# Fitting a two-helix minibinder to a Streptomycetaceae regulatory protein

How can a small protein cover exposed hydrophobic side chains while accommodating the charged groups between them? That is the problem at this mostly helical site on a regulatory protein from Streptomycetaceae, where tryptophan, leucine and valine lie among arginines and acids.

Target sequence: MSTVIYTRHLVEHRYGRPLEDLQRHSAHGGSGDPVLPIVLRRLDGLATTNAHARAARRNLDAAWQRCRSGGLTLDELVLRYAAEVVDLERREQSEAEAVWDLLDVRLLLDQPAARRPSTARRTGPAPGDEDLIAVARQVAARLPRLNREALRQGLRARGIHVSNRRLGTVLQRLRAERDLH

Starting binder, 65 residues: MKKRELFDRADAVYEEYKREREEAERAFRNGDFEAGIRAFRAGRAYFRLFFRWLRLIAEEAKRDD

This is the structural model for those sequences.
Amino acid sequence: MSTVIYTRHLVEHRYGRPLEDLQRHSAHGGSGDPVLPIVLRRLDGLATTNAHARAARRNLDAAWQRCRSGGLTLDELVLRYAAEVVDLERREQSEAEAVWDLLDVRLLLDQPAARRPSTARRTGPAPGDEDLIAVARQVAARLPRLNREALRQGLRARGIHVSNRRLGTVLQRLRAERDLH
Amino acid sequence: MKKRELFDRADAVYEEYKREREEAERAFRNGDFEAGIRAFRAGRAYFRLFFRWLRLIAEEAKRDD
């Protein structure tokens, strides 16, 4: 059992809930966390890749042992299964790292240090619309999907509290920018 | 190098790969991320070496034909 067990454990640890509860809440649309469905989908893909990799390793082992116990003639299947193992193990690592990165980004956005400096810097007037949009653009660039609650959380992590009206304006502006590019 | 010796050397490397895979799985199961990654990387290095031995065996078989 490779990185699948660790990655599942890491997801449970970072969300503070058993994976079963996370899956149930995501299916009912009750979590409000836009990242969770993406994490769960990628975790399912990782589990599938892991199953394929285990099958390829079993096939390789059987083919290799037959060559060794037989006439010491290299079966072409050994090379084929070995290449498959290389490919699947690389995919498995890449898919696990993608989940780990998503969890790390979420953790960094929740750190108190990321939220504090805006307050100290904002002893003067509240930020104007262009200043707010610039920060929001930075936050949005780190989000897998742009939505209102994810943007609000990202801005809160930087010490910026915006009204629902201003948040809507910023969100509309950012979506318009993505449509033009 | 004799055909049997090539297969035995390839198998020795393949067994090291399997040992490192098992260590990586054990370490990941126990939450020891750093040990798991180290063992996983070592296993990949052994597997690349196993591939090189397989190619040597295939090349030697062609010369015997």
């Amino acid at each position: 059992m490779s990185t699948v067990i660790y990655t599942r454990h890491l997801v449970e640890h970072r969300y503070g809930r058993p994976l079963e509860d996370l899956q149930r809440h995501s299916a009912h649309g009750g979590s409000g966390d836009p990242v969770l469905p993406i994490v769960l989908r990628r975790l399912d893909g990782l589990a599938t890749t892991n199953a394929h990799a285990r099958a390829a390793r079993r096939n390789l082992d059987a083919a290799w042992q037959r060559c060794r116990s037989g006439g010491l003639t290299l079966d072409e299947l050994v090379l084929r299964y070995a290449a498959e193992v290389v490919d699947l193990e690389r995919r498995e690592q890449s898919e696990a790292e993608a989940v780990w990165d998503l969890l790390d980004v979420r953790l960094l956005l929740d750190q108190p240090a990321a939220r504090r400096p805006s307050t100290a810097r904002r002893t003067g007037p509240a930020p104007g619309d262009e200043d707010l949009i610039a920060v929001a653009r930075q936050v949005a660039a780190r989000l897998p999907r742009l939505n209102r609650e994810a943007l609000r959380q990202g801005l809160r992590a930087r010490g910026i509290h915006v009204s629902n009206r201003r948040l809507g304006t910023v969100l509309q502006r950012l979506r318009a920018e993505r449509d033009l590019h | 190098m004799k055909k049997r010796e090539l297969f035995d050397r390839a198998d020795a490397v393949y067994e090291e790969y399997k040992r490192e895979r098992e260590e990586a799985e054990r370490a990941f199961r126990n939450g020891d991320f750093e040990a798991g990654i180290r063992a996983f990387r070592a296993g990949r290095a052994y597997f690349r070496l196993f591939f090189r031995w397989l190619r040597l065996i295939a090349e030697e078989a062609k010369r015997d034909d």

All structures and changes in binding here come from prediction, with nothing measured. Each candidate carries mutations to the incumbent, the best binder so far, and is compared with it.

## 1. What follows from L to A at position 54 and A to S at 58?

The candidate ranks about the same, so the starting design stays. On the binder's second helix, L54 rests against the target's W64, V78 and L79, whereas alanine only grazes that patch. S58 remains peripheral. The contacts do not explain why the lost packing costs so little.

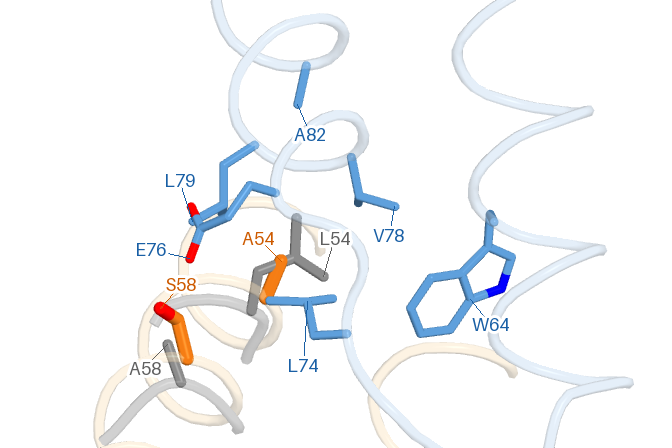
L to A at 54 and A to S at 58 near target W64, L74, V78 and L79, with old side chains gray, new ones orange and target residues blue. Each close-up shows one of several predicted models, with close polar atoms joined by dashes; only those that persist from model to model count as bonds in the text.

## 2. What about D to S at position 11, K to P at 18 and E to M at 25?

This candidate ranks far worse and is dropped. S11 loses aspartate's hydrogen bond to target W64 and salt bridge to R68, P18 loses lysine's salt bridge to target D61, and M25 meets target S2. Proline may also distort the binder's first helix, but no mutation is isolated as the cause.

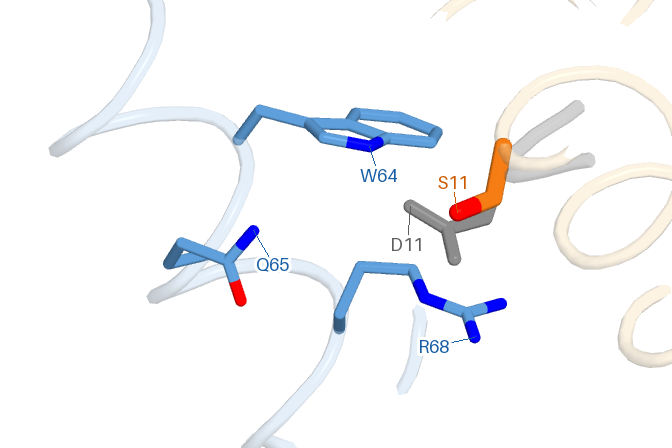
D to S at 11, with target W64, Q65 and R68.

## 3. How do F to N at position 40, F to L at 51 and A to N at 58 fare?

Together they rank better, making a new incumbent. N40 trades contact with target Q93 for a hydrogen bond to S2. L51 only brushes target A82 and V86, which phenylalanine covered, and N58 stays at the fringe of target L74. A small amide may suit the polar surroundings of position 40, though credit belongs to the group.

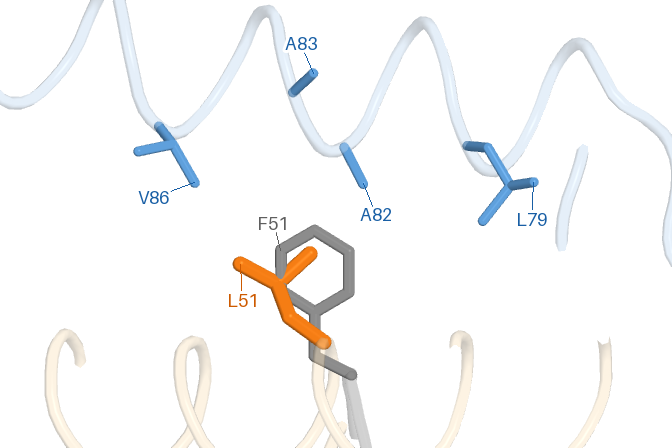
F to L at 51, with target A82, A83 and V86.

## 4. What comes of F to V at position 28, I to F at 57 and N to V at 58?

The ranking holds level, and the incumbent stays. V28 keeps target S2 and I5 but loses Y6. F57 moves from target L74 to C67 and L72, while V58 covers L74 and L79. Gains and losses in packing may cancel.

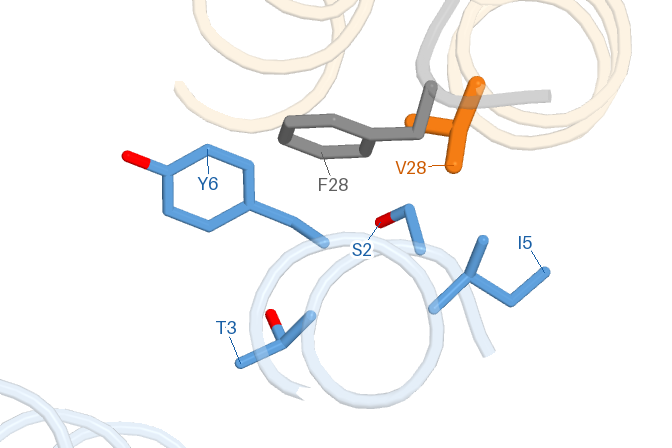
F to V at 28, with target S2, I5 and Y6.

## 5. What happens with A to M at position 10, F to M at 28 and L to F at 54?

The candidate ranks alongside the incumbent and is set aside. M10 touches target W64 as alanine did, M28 retains only target I5, and F54 adds target L74 to leucine's contacts. Extra bulk around W64 brings no evident net benefit.

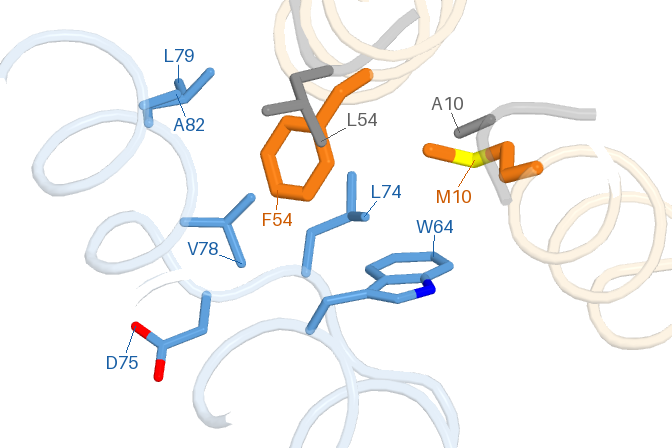
L to F at 54 and A to M at 10, with target W64, L74, V78 and L79.

## 6. Where do R to A at position 29, I to L at 57 and N to A at 58 lead?

The rank is essentially unchanged, as is the incumbent. A29 gives up a faint contact with target I5, L57 shifts from target L74 to W64, and A58 skims target L74 and L79. These edge positions seem permissive.

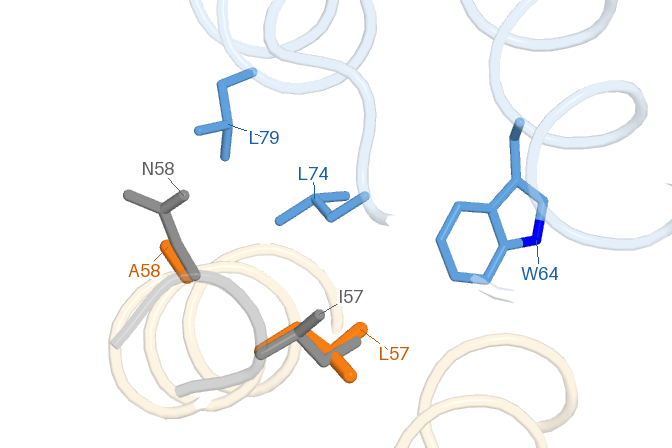
I to L at 57 and N to A at 58, with target W64, L74 and L79.

## 7. What about Y to V at position 14, F to V at 47 and F to T at 50?

This candidate ranks about even and is not kept. V14 holds target W64 but loses L60 and the hydrogen bond to D61. V47 keeps only target V85 and V86, and T50 makes no lasting contact. Binder Y17 newly leans on target R57 and E89, but that hardly explains tolerating the loss of three rings.

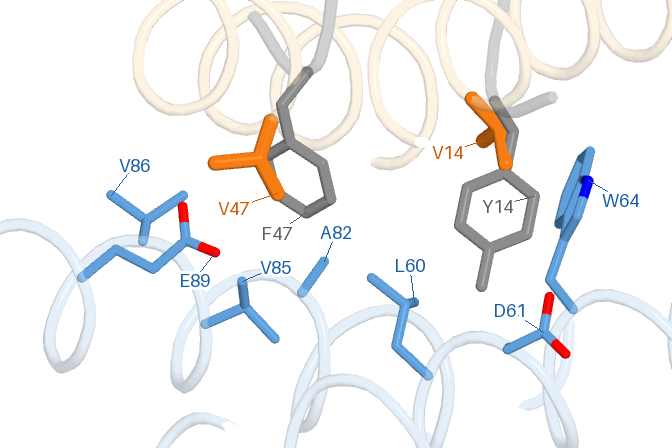
F to V at 47 and Y to V at 14, with target L60, D61, W64, V85 and V86.

## 8. How do R to Q at position 4, Y to F at 14 and I to L at 57 compare?

They rank neither higher nor lower, leaving the incumbent in place. Q4 touches target L72 as arginine did, and L57 again turns to target W64. F14 preserves the ring's contacts with target L60, D61 and W64, suggesting that tyrosine's hydrogen bond to D61 is dispensable.

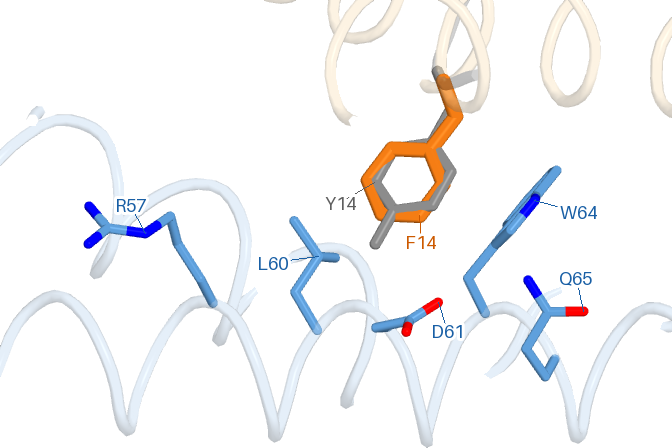
Y to F at 14, with target L60, D61 and W64.

## 9. What follows from F to W at position 33 and I to F at 37?

The pair ranks higher and becomes the incumbent. Early in the binder's second helix, W33 adds target I5 to existing contacts with Y6 and H9. Where I37 had no stable partner, F37 reaches target Y6 and W100. Larger rings plausibly bury more of this aromatic patch, though their separate contributions are unknown.

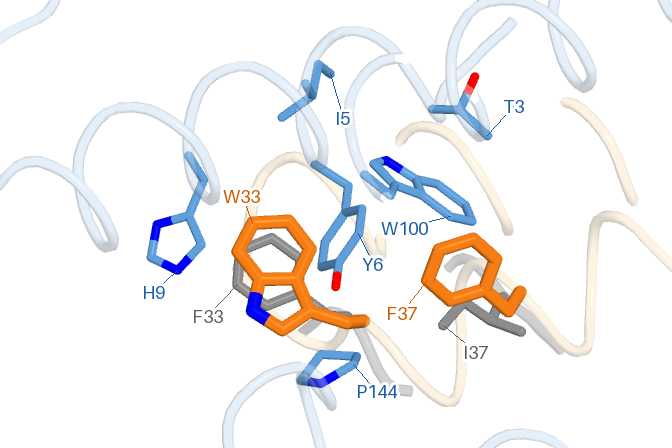
F to W at 33 and I to F at 37, with target I5, Y6, H9 and W100.

## 10. What comes of F to W at position 7, R to H at 21 and E to D at 34?

The ranking is similar, so nothing is carried forward. W7 adds target C67 and R68 to phenylalanine's contacts with W64 and the L72 to L74 loop. H21 keeps target M1 and R57 while easing a clash of positive charges, and position 34 stays off the interface. These apparent gains leave the tie unexplained.

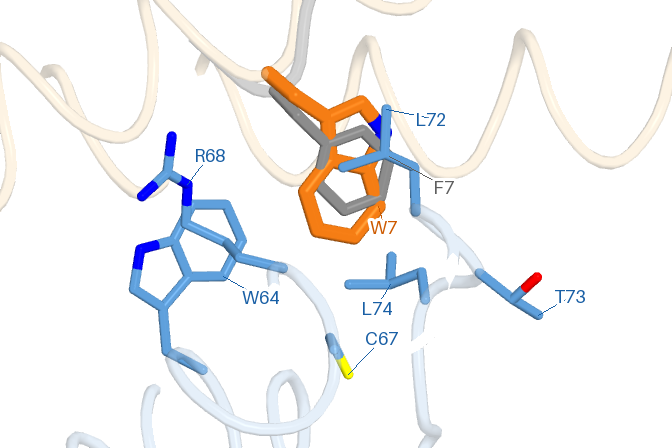
F to W at 7, with target W64, C67, R68 and L72 to L74.

## 11. How do Y to E at position 14, Y to F at 17 and F to Y at 50 fare?

The candidate ranks lower and is discarded. E14 loses target L60 and places a negative charge beside target D61. F17 loses the hydrogen bond to target E89, while Y50 retains target L60 and W64. Since valine and phenylalanine were tolerated at 14, charge repulsion is a likely culprit.

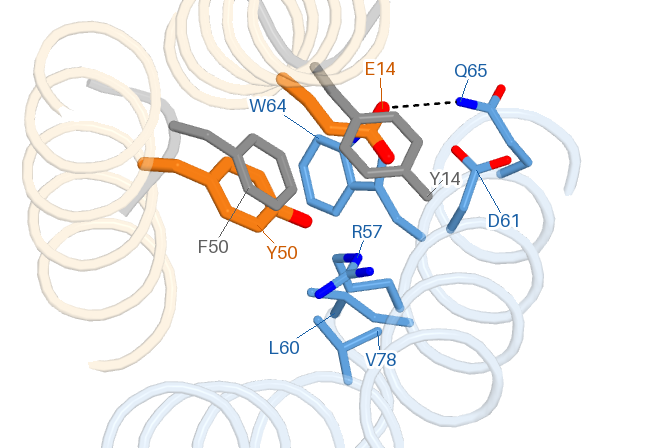
Y to E at 14 and F to Y at 50, with target L60, D61 and W64.

## 12. What happens with D to N at position 11 and F to Y at 47?

The two designs rank alike, and the incumbent remains. N11 still hydrogen bonds to target W64, although target R68 loses its salt bridges to binder positions 8 and 11. Y47 keeps its hydrophobic neighbors and adds a hydrogen bond to the backbone of target A82. The charge at 11 appears nonessential in this combination.

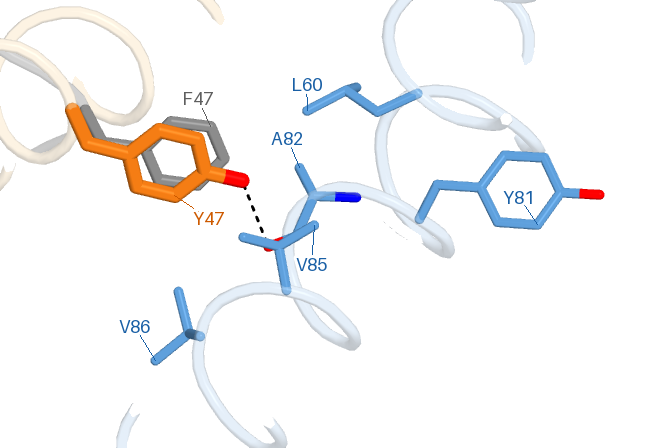
F to Y at 47, with target L60, A82, V85 and V86.

## 13. What about Y to F at position 17, R to H at 29 and G to W at 31?

No real change in rank results, and none is kept. F17 exchanges the hydrogen bond to target E89 for contact with R57. H29 settles against target I5, and W31 reaches target H9 from the binder's loop. The tie suggests that F17 was not the main liability in candidate 11.

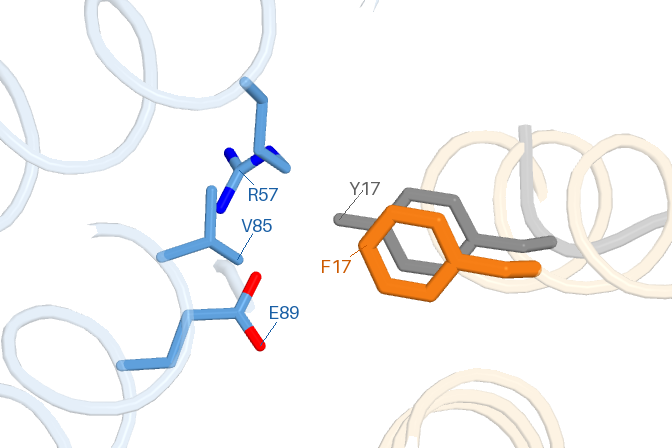
Y to F at 17, with target R57 and E89.

## 14. Where do E to M at position 25 and L to I at 51 lead?

They rank level with the incumbent, which stays. M25 swaps a salt bridge to target R54 for nonpolar contact with M1. I51, like leucine, scarcely reaches target A82 and V86. Methionine at 25 thus seems an unlikely cause of candidate 2's fall.

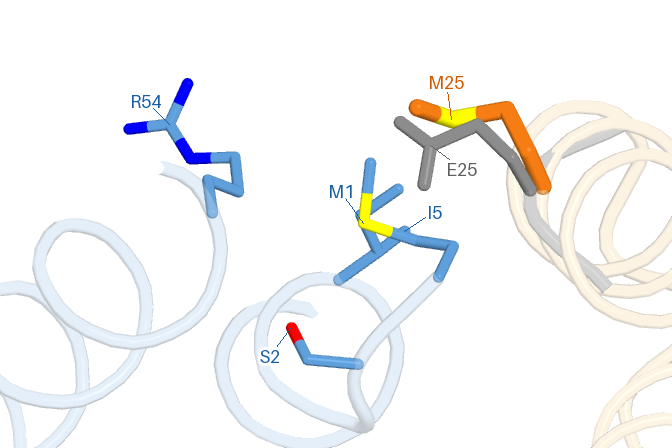
E to M at 25, with target M1 and R54.

## 15. How do R to N at position 21, E to Y at 25 and L to I at 54 compare?

This candidate ranks much the same and is passed over. N21 keeps target M1 but leaves R57, Y25 trades the salt bridge with target R54 for contact with I5, and I54 holds target W64 and L79 without V78. Reduced repulsion may offset the lost attraction.

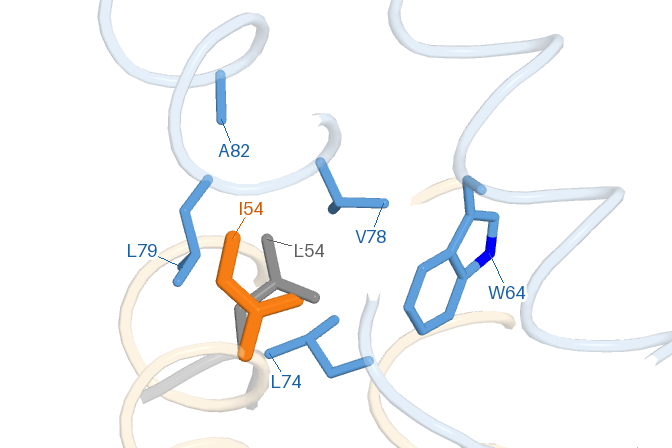
L to I at 54, with target W64, V78 and L79.

## 16. What follows from F to Y at position 50 and N to D at 58?

The rank barely moves, and the incumbent stands. Y50 covers target L60 and W64 as before, while D58 loosens contact with target L74. With tyrosine tolerated here, E14 looks still more like the problem in candidate 11.

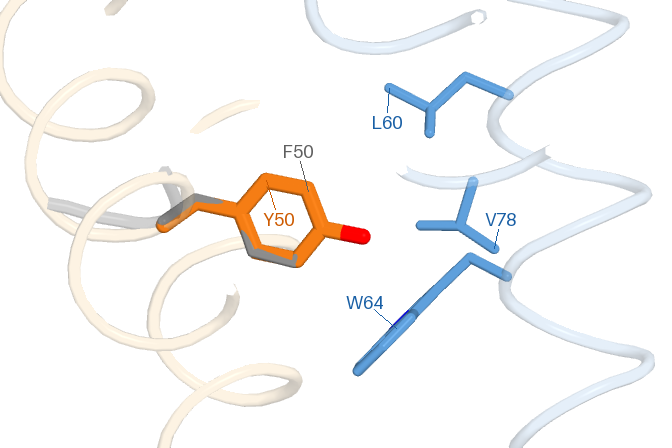
F to Y at 50, with target L60 and W64.

## What does this target want from a binder?

The best design combines the mutations of candidates 3 and 9. It ranks far better than the start, with a confidently predicted interface.

Final binder: MKKRELFDRADAVYEEYKREREEAERAFRNGDWEAGFRANRAGRAYFRLFLRWLRLINEEAKRDD

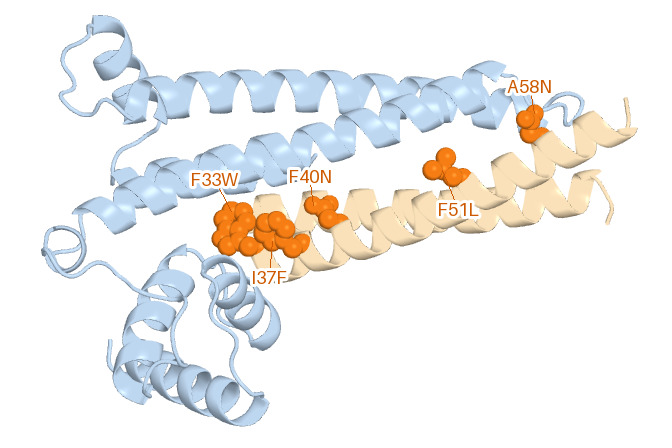
The final complex, with the target pale blue, the binder pale orange and side chains that differ from the start as orange spheres.

The predictions favor large aromatics at binder positions 33 and 37, against target I5, Y6, H9 and W100. They also favor N40, L51 and N58 as a set, although N40 and L51 make no firm contact in the final model.

Binder positions 7, 14, 47, 50 and 54 cover the hydrophobic surface around target W64, L60 and V86, and accept uncharged side chains of varied size. Polar contacts come from binder D11, or asparagine there, with target W64, and from binder K18 with target D61.

The predictions argue against an acid at binder position 14, beside target D61, and against combining serine at 11 with a mid-helix proline at 18.